# Designing a minibinder for an ArnR1-like winged helix-turn-helix protein

The site on this ArnR1-like winged helix-turn-helix domain-containing protein from Nitrosocosmicus mixes greasy side chains with charged and polar ones. A binder has to cover the nonpolar surface without stranding the polar groups beside it, which need either water or a partner.

Target sequence: MSGTSSFESDEESERKVRSIILAHLYMQKREKQDKVSFQEIEDIVSSMDQSYLKLDLGKLWNNSNLVKITDSNEFTITDEGMAEEEKRIKENRIID

Starting binder, 72 residues: MKISLSAKQILKLVAKLKKDLDKSKTEKEFKAKIKEIKSKAKKKYDDETVSVIIPYLDFFLDLFRRKLAENN

Predicted starting complex, target first:
Amino acid sequence: MSGTSSFESDEESERKVRSIILAHLYMQKREKQDKVSFQEIEDIVSSMDQSYLKLDLGKLWNNSNLVKITDSNEFTITDEGMAEEEKRIKENRIID
Amino acid sequence: MKISLSAKQILKLVAKLKKDLDKSKTEKEFKAKIKEIKSKAKKKYDDETVSVIIPYLDFFLDLFRRKLAENN
Repeated sequence: MSGTSSFESDEESERKVRSIILAHLYMQKREKQDKVSFQEIEDIVSSMDQSYLKLDLGKLWNNSNLVKITDSNEFTITDEGMAEEEKRIKENRIID
Repeated sequence: MKISLSAKQILKLVAKLKKDLDKSKTEKEFKAKIKEIKSKAKKKYDDETVSVIIPYLDFFLDLFRRKLAENN
């Protein structure tokens, strides 16, 4: 998988998908839902684009400390993930 | 005073926004609509809700750009 314009575009798209999922997990944690099922994440992804249903959702987080996948295939946001999303919320306030 | 949306309500909202945005004919029109949506959302919704909506809008623009490239 040597670098190409296509490869870089796919990586940017995956980064955006991770960002959206992180934001939803943050909101659900604040709604006192600590664990989010694989199906709930698929619903989020399908709301973005049907073509992303084939994305390996487990693989998205393999090298990340922001989100953990439990033995029960549930997604849980870590303290590091909560802090990262809070940082992004502050950055969004500045981008007026 | 600002409205807070649940995760489920945000999913419904962004689906509706995508449908409207996808009616755009040019990238310039799409971006102008995004700017308007961001401005209105910041006035209506709390910061946490806005922070979820914004990444969706950026992603929708990326998808729109890909569709334009495919049609050319």

All structures and binding changes here come from computer prediction, with no laboratory measurement. Each candidate is made from the best design so far, called the template, and compared with it. Mutations are always in the binder. They come in pairs, so the share of each is a matter of inference.

## The helix 3 face and its neighbours

K42→Y + F59→H reduces predicted binding. Binder F59 lies against target K16, V17, I20, M48 and Y52, whereas histidine keeps K16 and M48, reaches S13 and leaves the rest. A polar ring probably suits this greasy patch poorly. In helix 2, tyrosine also gives up the lysine's salt bridge to target D96 and its hydrogen bonds to the target backbone.

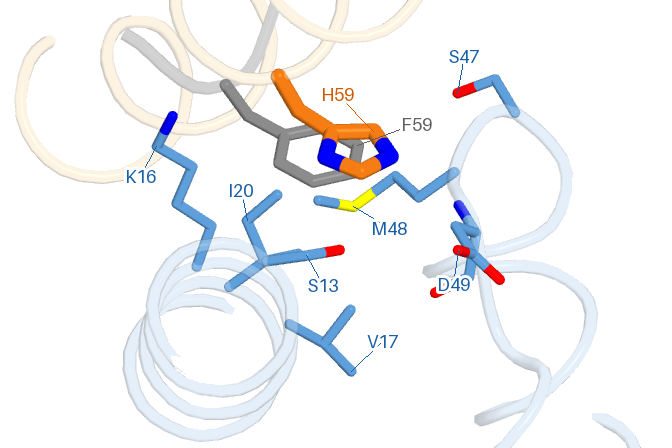
F59→H near target K16, V17, I20 and M48, with the old side chain gray, the new one orange and target residues blue. Here and below, any dashes link polar atoms that lie close in one sampled model; only those that persist from model to model count as bonds in the text.

With L11→A + S51→N, predicted binding is greatly reduced. In the template, L11 of helix 1 touches target H24 and I44, and S51 of helix 3 meets target I89. The candidate has no reliable docked structure, so lost packing from the small alanine is only a plausible cause.

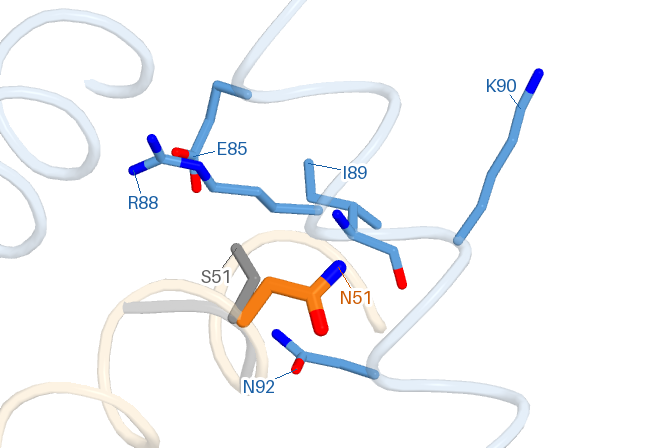
S51→N laid onto the template's pose, beside target E85, R88, I89 and N92.

Y56→G + R66→S also leaves predicted binding much reduced, and the binder cannot be placed with confidence. The mutations remove a ring that covers target I20, H24 and M48, and an arginine that hydrogen-bonds to target S13 and Y52. Glycine may also loosen helix 3.

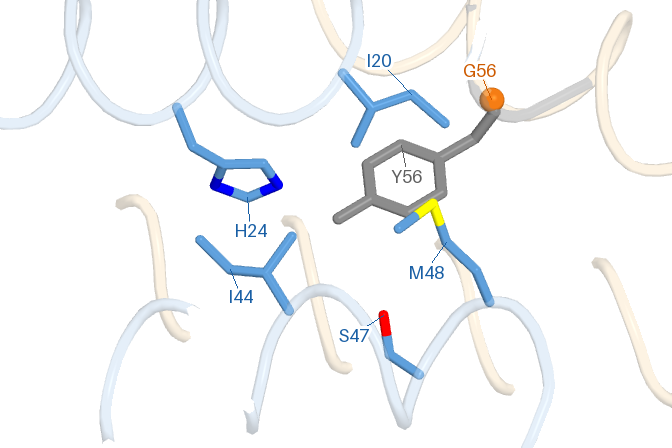
Y56→G superimposed on the template's pose, with target I20, H24 and M48.

For E48→T + F60→H, predicted binding is reduced. Threonine still touches target R30 but cannot form the glutamate's salt bridge. Histidine only grazes target M48, on which the phenylalanine rests. Neither position gains anything in exchange.

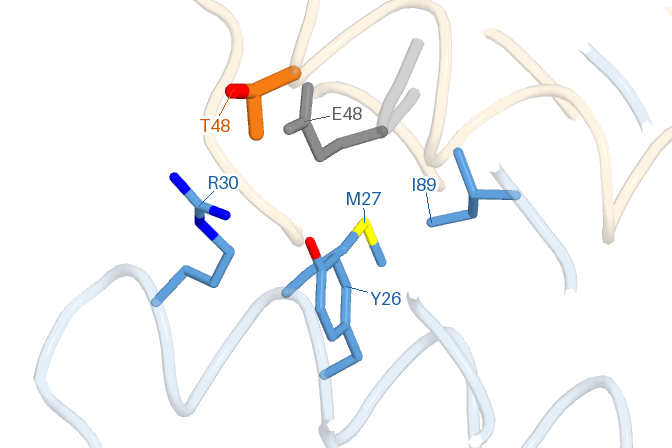
E48→T beside target Y26, M27, R30 and I89.

F60→W + R66→N sharply reduces predicted binding. No trustworthy complex emerges. Tryptophan may be too bulky for the phenylalanine's place against target M48, and asparagine may be too short to reach target S13 and Y52 as arginine does.

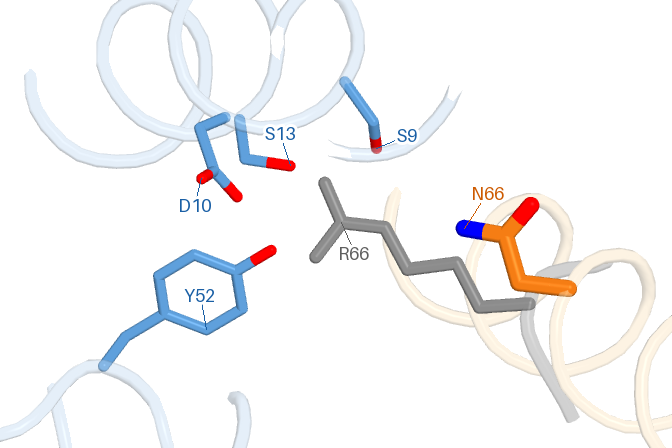
R66→N with target S9, D10, S13 and Y52.

## The polar rim

S6→H + D47→Q gives reduced predicted binding. The histidine, in a binder loop, gains a hydrogen bond to target E31, which serine hardly reaches. Neutral glutamine stays against target R93 but loses the salt bridge, and binder I54 leaves target N92. These losses appear to outweigh the new bond.

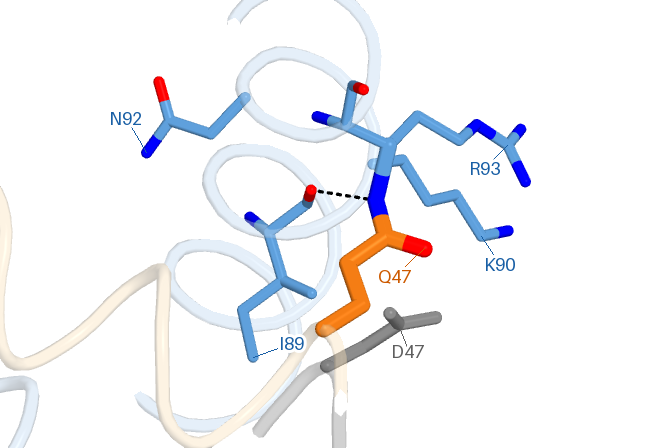
D47→Q near target I89, N92 and R93.

Under D47→E + L63→F, predicted binding is reduced. Glutamate preserves the salt bridge to target R93, so lost charge is not the explanation. Phenylalanine adds target Y52 to the leucine's contact with D49, but binder F59 loses Y52 and binder I54 loses target N92. The new ring may be displacing its neighbour.

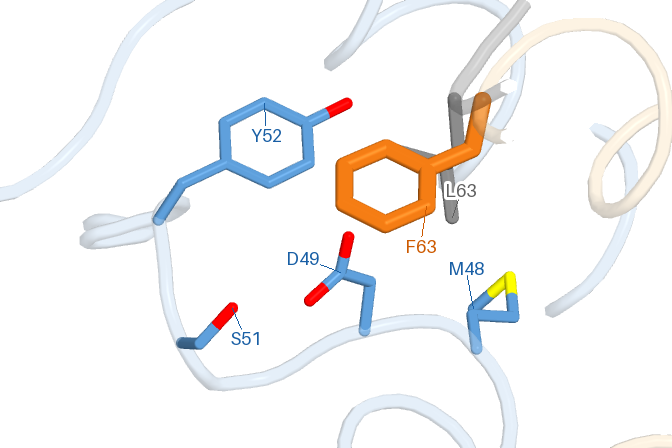
L63→F beside target M48, D49 and Y52.

## The nonpolar surface under helices 1 and 3

V14→A + A15→L greatly improves predicted binding. Neither original residue, both in helix 1, touches the target steadily, and A14 does not either. Leucine, however, reaches target S47 and M48, which makes added nonpolar cover the likelier cause. Binder L11 and Y56 lose target H24 while binder A7 picks it up. This candidate becomes the template.

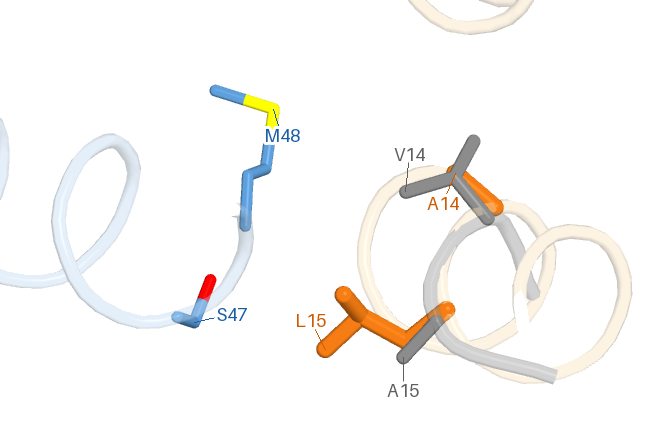
A15→L + V14→A, with target S47 and M48.

With E48→I + P55→V, predicted binding is improved. Isoleucine gives up the salt bridge to target R30 and settles against target M27 and I89. Since the earlier threonine gains no such contacts, a larger hydrocarbon seems able to repay the lost charge. Valine keeps the proline's contacts with target S19 and I20 and restores a backbone NH, which may steady helix 3. Binder S51 also switches its hydrogen bond from target E85 to N92. Both mutations are carried forward.

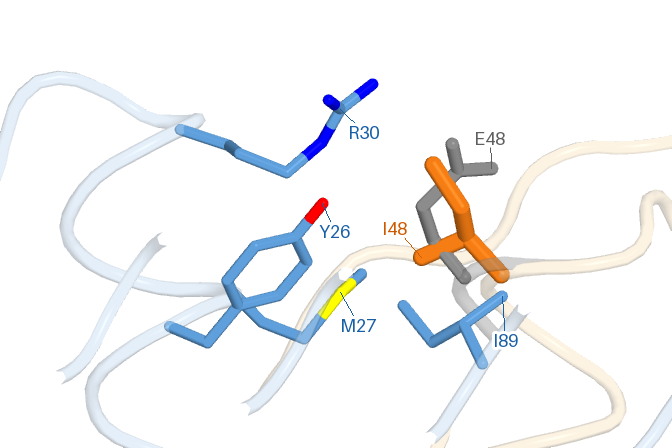
E48→I among target Y26, M27, R30 and I89.

Predicted binding is improved by K42→R + F59→L. Arginine trades the salt bridge to target D96 for a hydrogen bond to the backbone of target N92. Leucine loses target V17 but, unlike histidine, retains I20 and Y52 along with K16 and M48. Binder I48 and I54 gain target R30 and N92 respectively, suggesting a closer fit at that end. The pair joins the template.

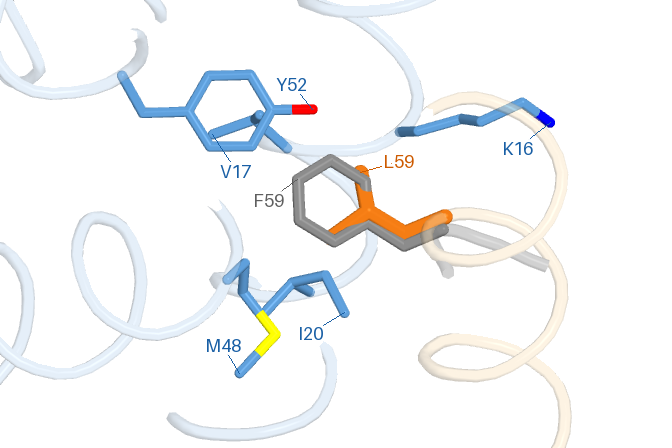
F59→L against target K16, V17, I20, M48 and Y52.

## Contacts around the central patch

A7→K + R42→K strongly reduces predicted binding. K7 adds contacts with target H24 and M27 and a hydrogen bond to Q28, while K42 loses the bond to target N92. Binder L11 and L63 also come off target I44 and M48. The long side chain at 7 may prop the binder away from the nonpolar surface.

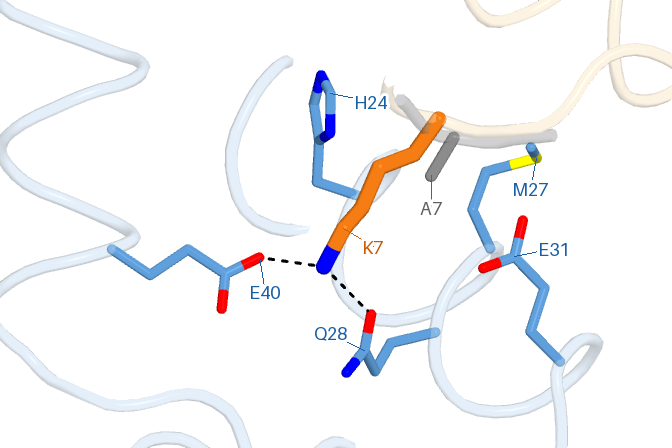
A7→K near target H24, M27, Q28 and E31.

Predicted binding is reduced for D47→G + R66→E. Glutamate still hydrogen-bonds to target S13 and adds S9, but glycine abandons the salt bridge to target R93. Binder R42, I48 and I54 lose contacts too, so the R93 end of the interface seems to loosen.

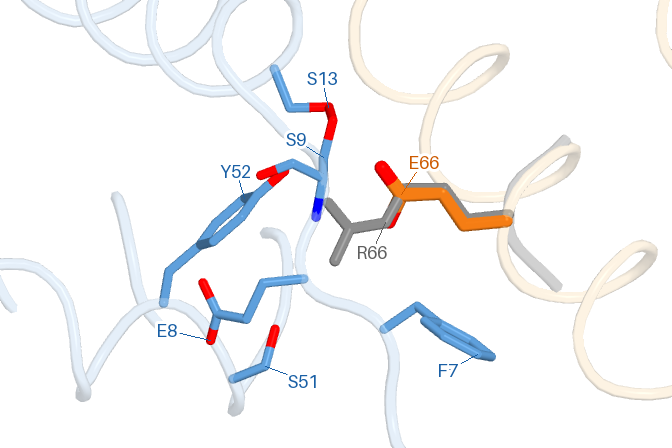
R66→E beside target S9, S13 and Y52.

Y56→K + D58→E brings a large reduction in predicted binding. Position 58 only brushes target K16 with either acid. Lysine keeps target M48 but loses the tyrosine's contact with I20, and binder L11 and L63 slip off target I44 and M48. A flexible, charged chain is probably a poor substitute for a broad ring here.

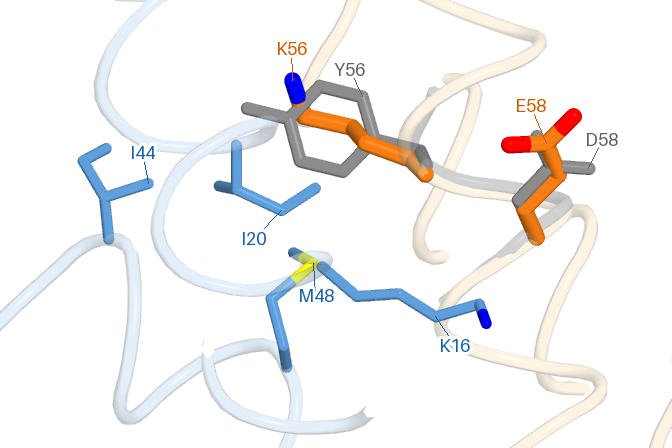
Y56→K + D58→E, with target K16, I20, I44 and M48.

## Around target M48 and N92

After L15→G + L63→M, predicted binding is heavily reduced. Glycine loses the leucine's hold on target S47 and M48. Methionine keeps only target D49, where L63 also meets M48 and Y52. Both mutations uncover the same target methionine, a likely reason for the result.

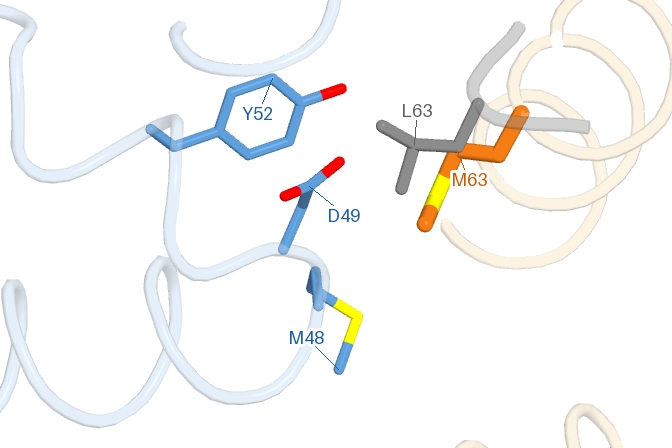
L63→M near target M48, D49 and Y52.

R42→Y + S51→Y leaves predicted binding about unchanged. Y42 keeps the hydrogen bond to the backbone of target N92 and also bonds to its side chain. Y51 replaces the serine's bond to N92 with one to target E85 and spreads over R88, I89 and N92, while binder I54 loses N92. This edge apparently has room for rings without rewarding them, and the template stays.

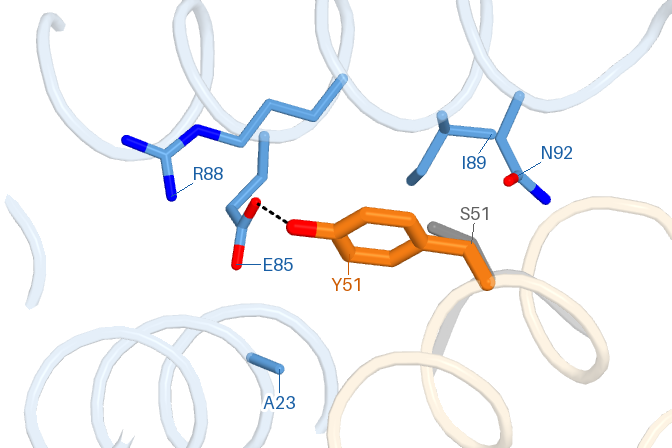
S51→Y among target E85, R88, I89 and N92.

With L11→F + V52→T, predicted binding is essentially unchanged. Phenylalanine extends from target I44 onto S47 and M48, while the more polar threonine keeps target M27 and loses A23. A gain and a loss may cancel, and neither mutation is kept.

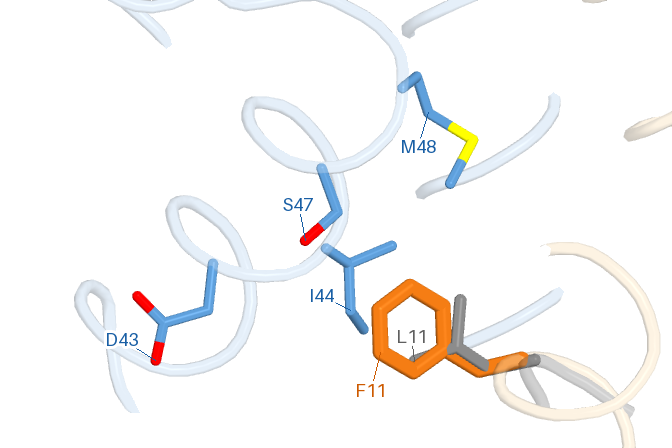
L11→F beside target I44, S47 and M48.

K18→R + L63→I likewise leaves predicted binding much as it is. Isoleucine retains the leucine's contacts with target M48, D49 and Y52. Arginine hydrogen-bonds to the backbone of M48, a residue the lysine scarcely touches, and binder K67 pairs with target D49. However, binder L15 leaves target S47 and M48, possibly offsetting these gains. The template is retained.

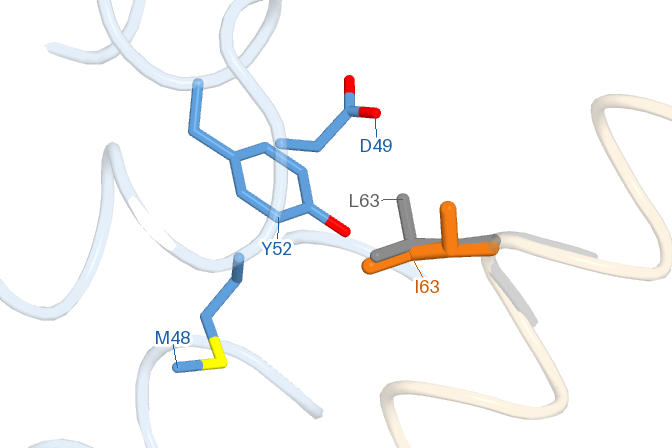
L63→I against target M48, D49 and Y52.

L59→M + L63→F reduces predicted binding substantially. Methionine touches the same target residues as L59, but phenylalanine loses target M48 and Y52 and keeps only D49. That points toward position 63, although methionine's greater flexibility could also contribute.

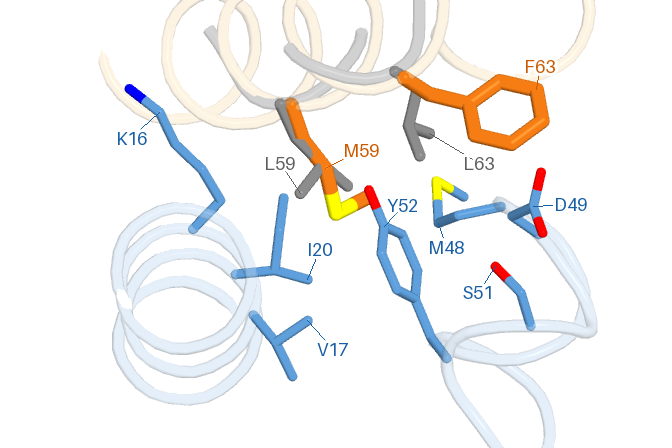
L59→M + L63→F, with target K16, I20, M48, D49 and Y52.

For D47→W + Y56→V, predicted binding is far reduced. Tryptophan lies on target I89 and R93 without the salt bridge, and the short valine keeps target M48 but misses I20. Binder L15, R42 and I54 also lose contacts, suggesting a poorer fit across the site.

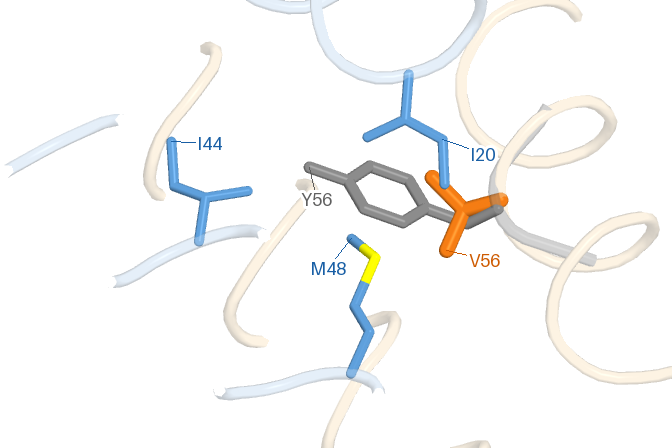
Y56→V near target I20, I44 and M48.

## What the site asks of a binder

The best design carries V14→A + A15→L + K42→R + E48→I + P55→V + F59→L. Its predicted binding is greatly improved over the start, and its interface is modelled with confidence.

Final binder: MKISLSAKQILKLALKLKKDLDKSKTEKEFKAKIKEIKSKARKKYDDITVSVIIVYLDLFLDLFRRKLAENN

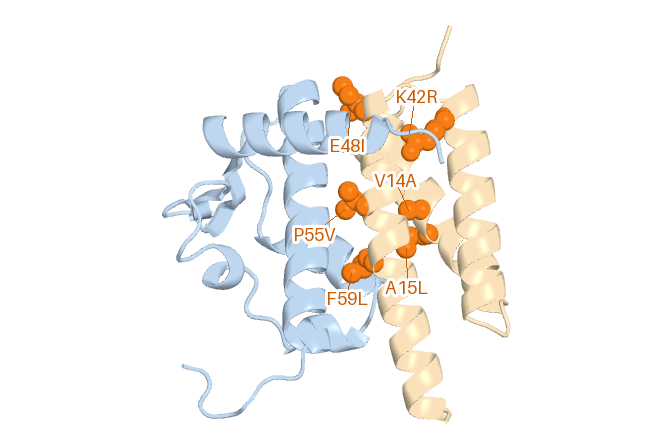
The final complex, with the target pale blue, the binder pale orange and side chains that differ from the start as orange spheres.

The predictions favor nonpolar cover of target I20, I44 and M48, supplied by binder L11, L15, V55, Y56, L59, F60 and L63. Position 56 appears to need a large ring, since every candidate with glycine, lysine or valine there fares much worse. Leucine suits 15 and 59, and phenylalanine suits 60. Position 63 does best with leucine or isoleucine, and worse in candidates with phenylalanine or methionine. Nearby, I48 and V52 offer branched hydrocarbon to target M27.

At the rim, the predictions favor aspartate at binder 47 facing target R93, arginine at 66 facing target S13, and a hydrogen-bond donor at 42 that reaches target N92. Position 7 seems best kept small, while 11 and 51 can accommodate rings. These preferences all rest on paired mutations and remain tentative. The main things to avoid are glycine at contact positions, histidine or lysine in place of the central nonpolar residues, and extra edge contacts that come at the expense of packing on target I20, I44 and M48.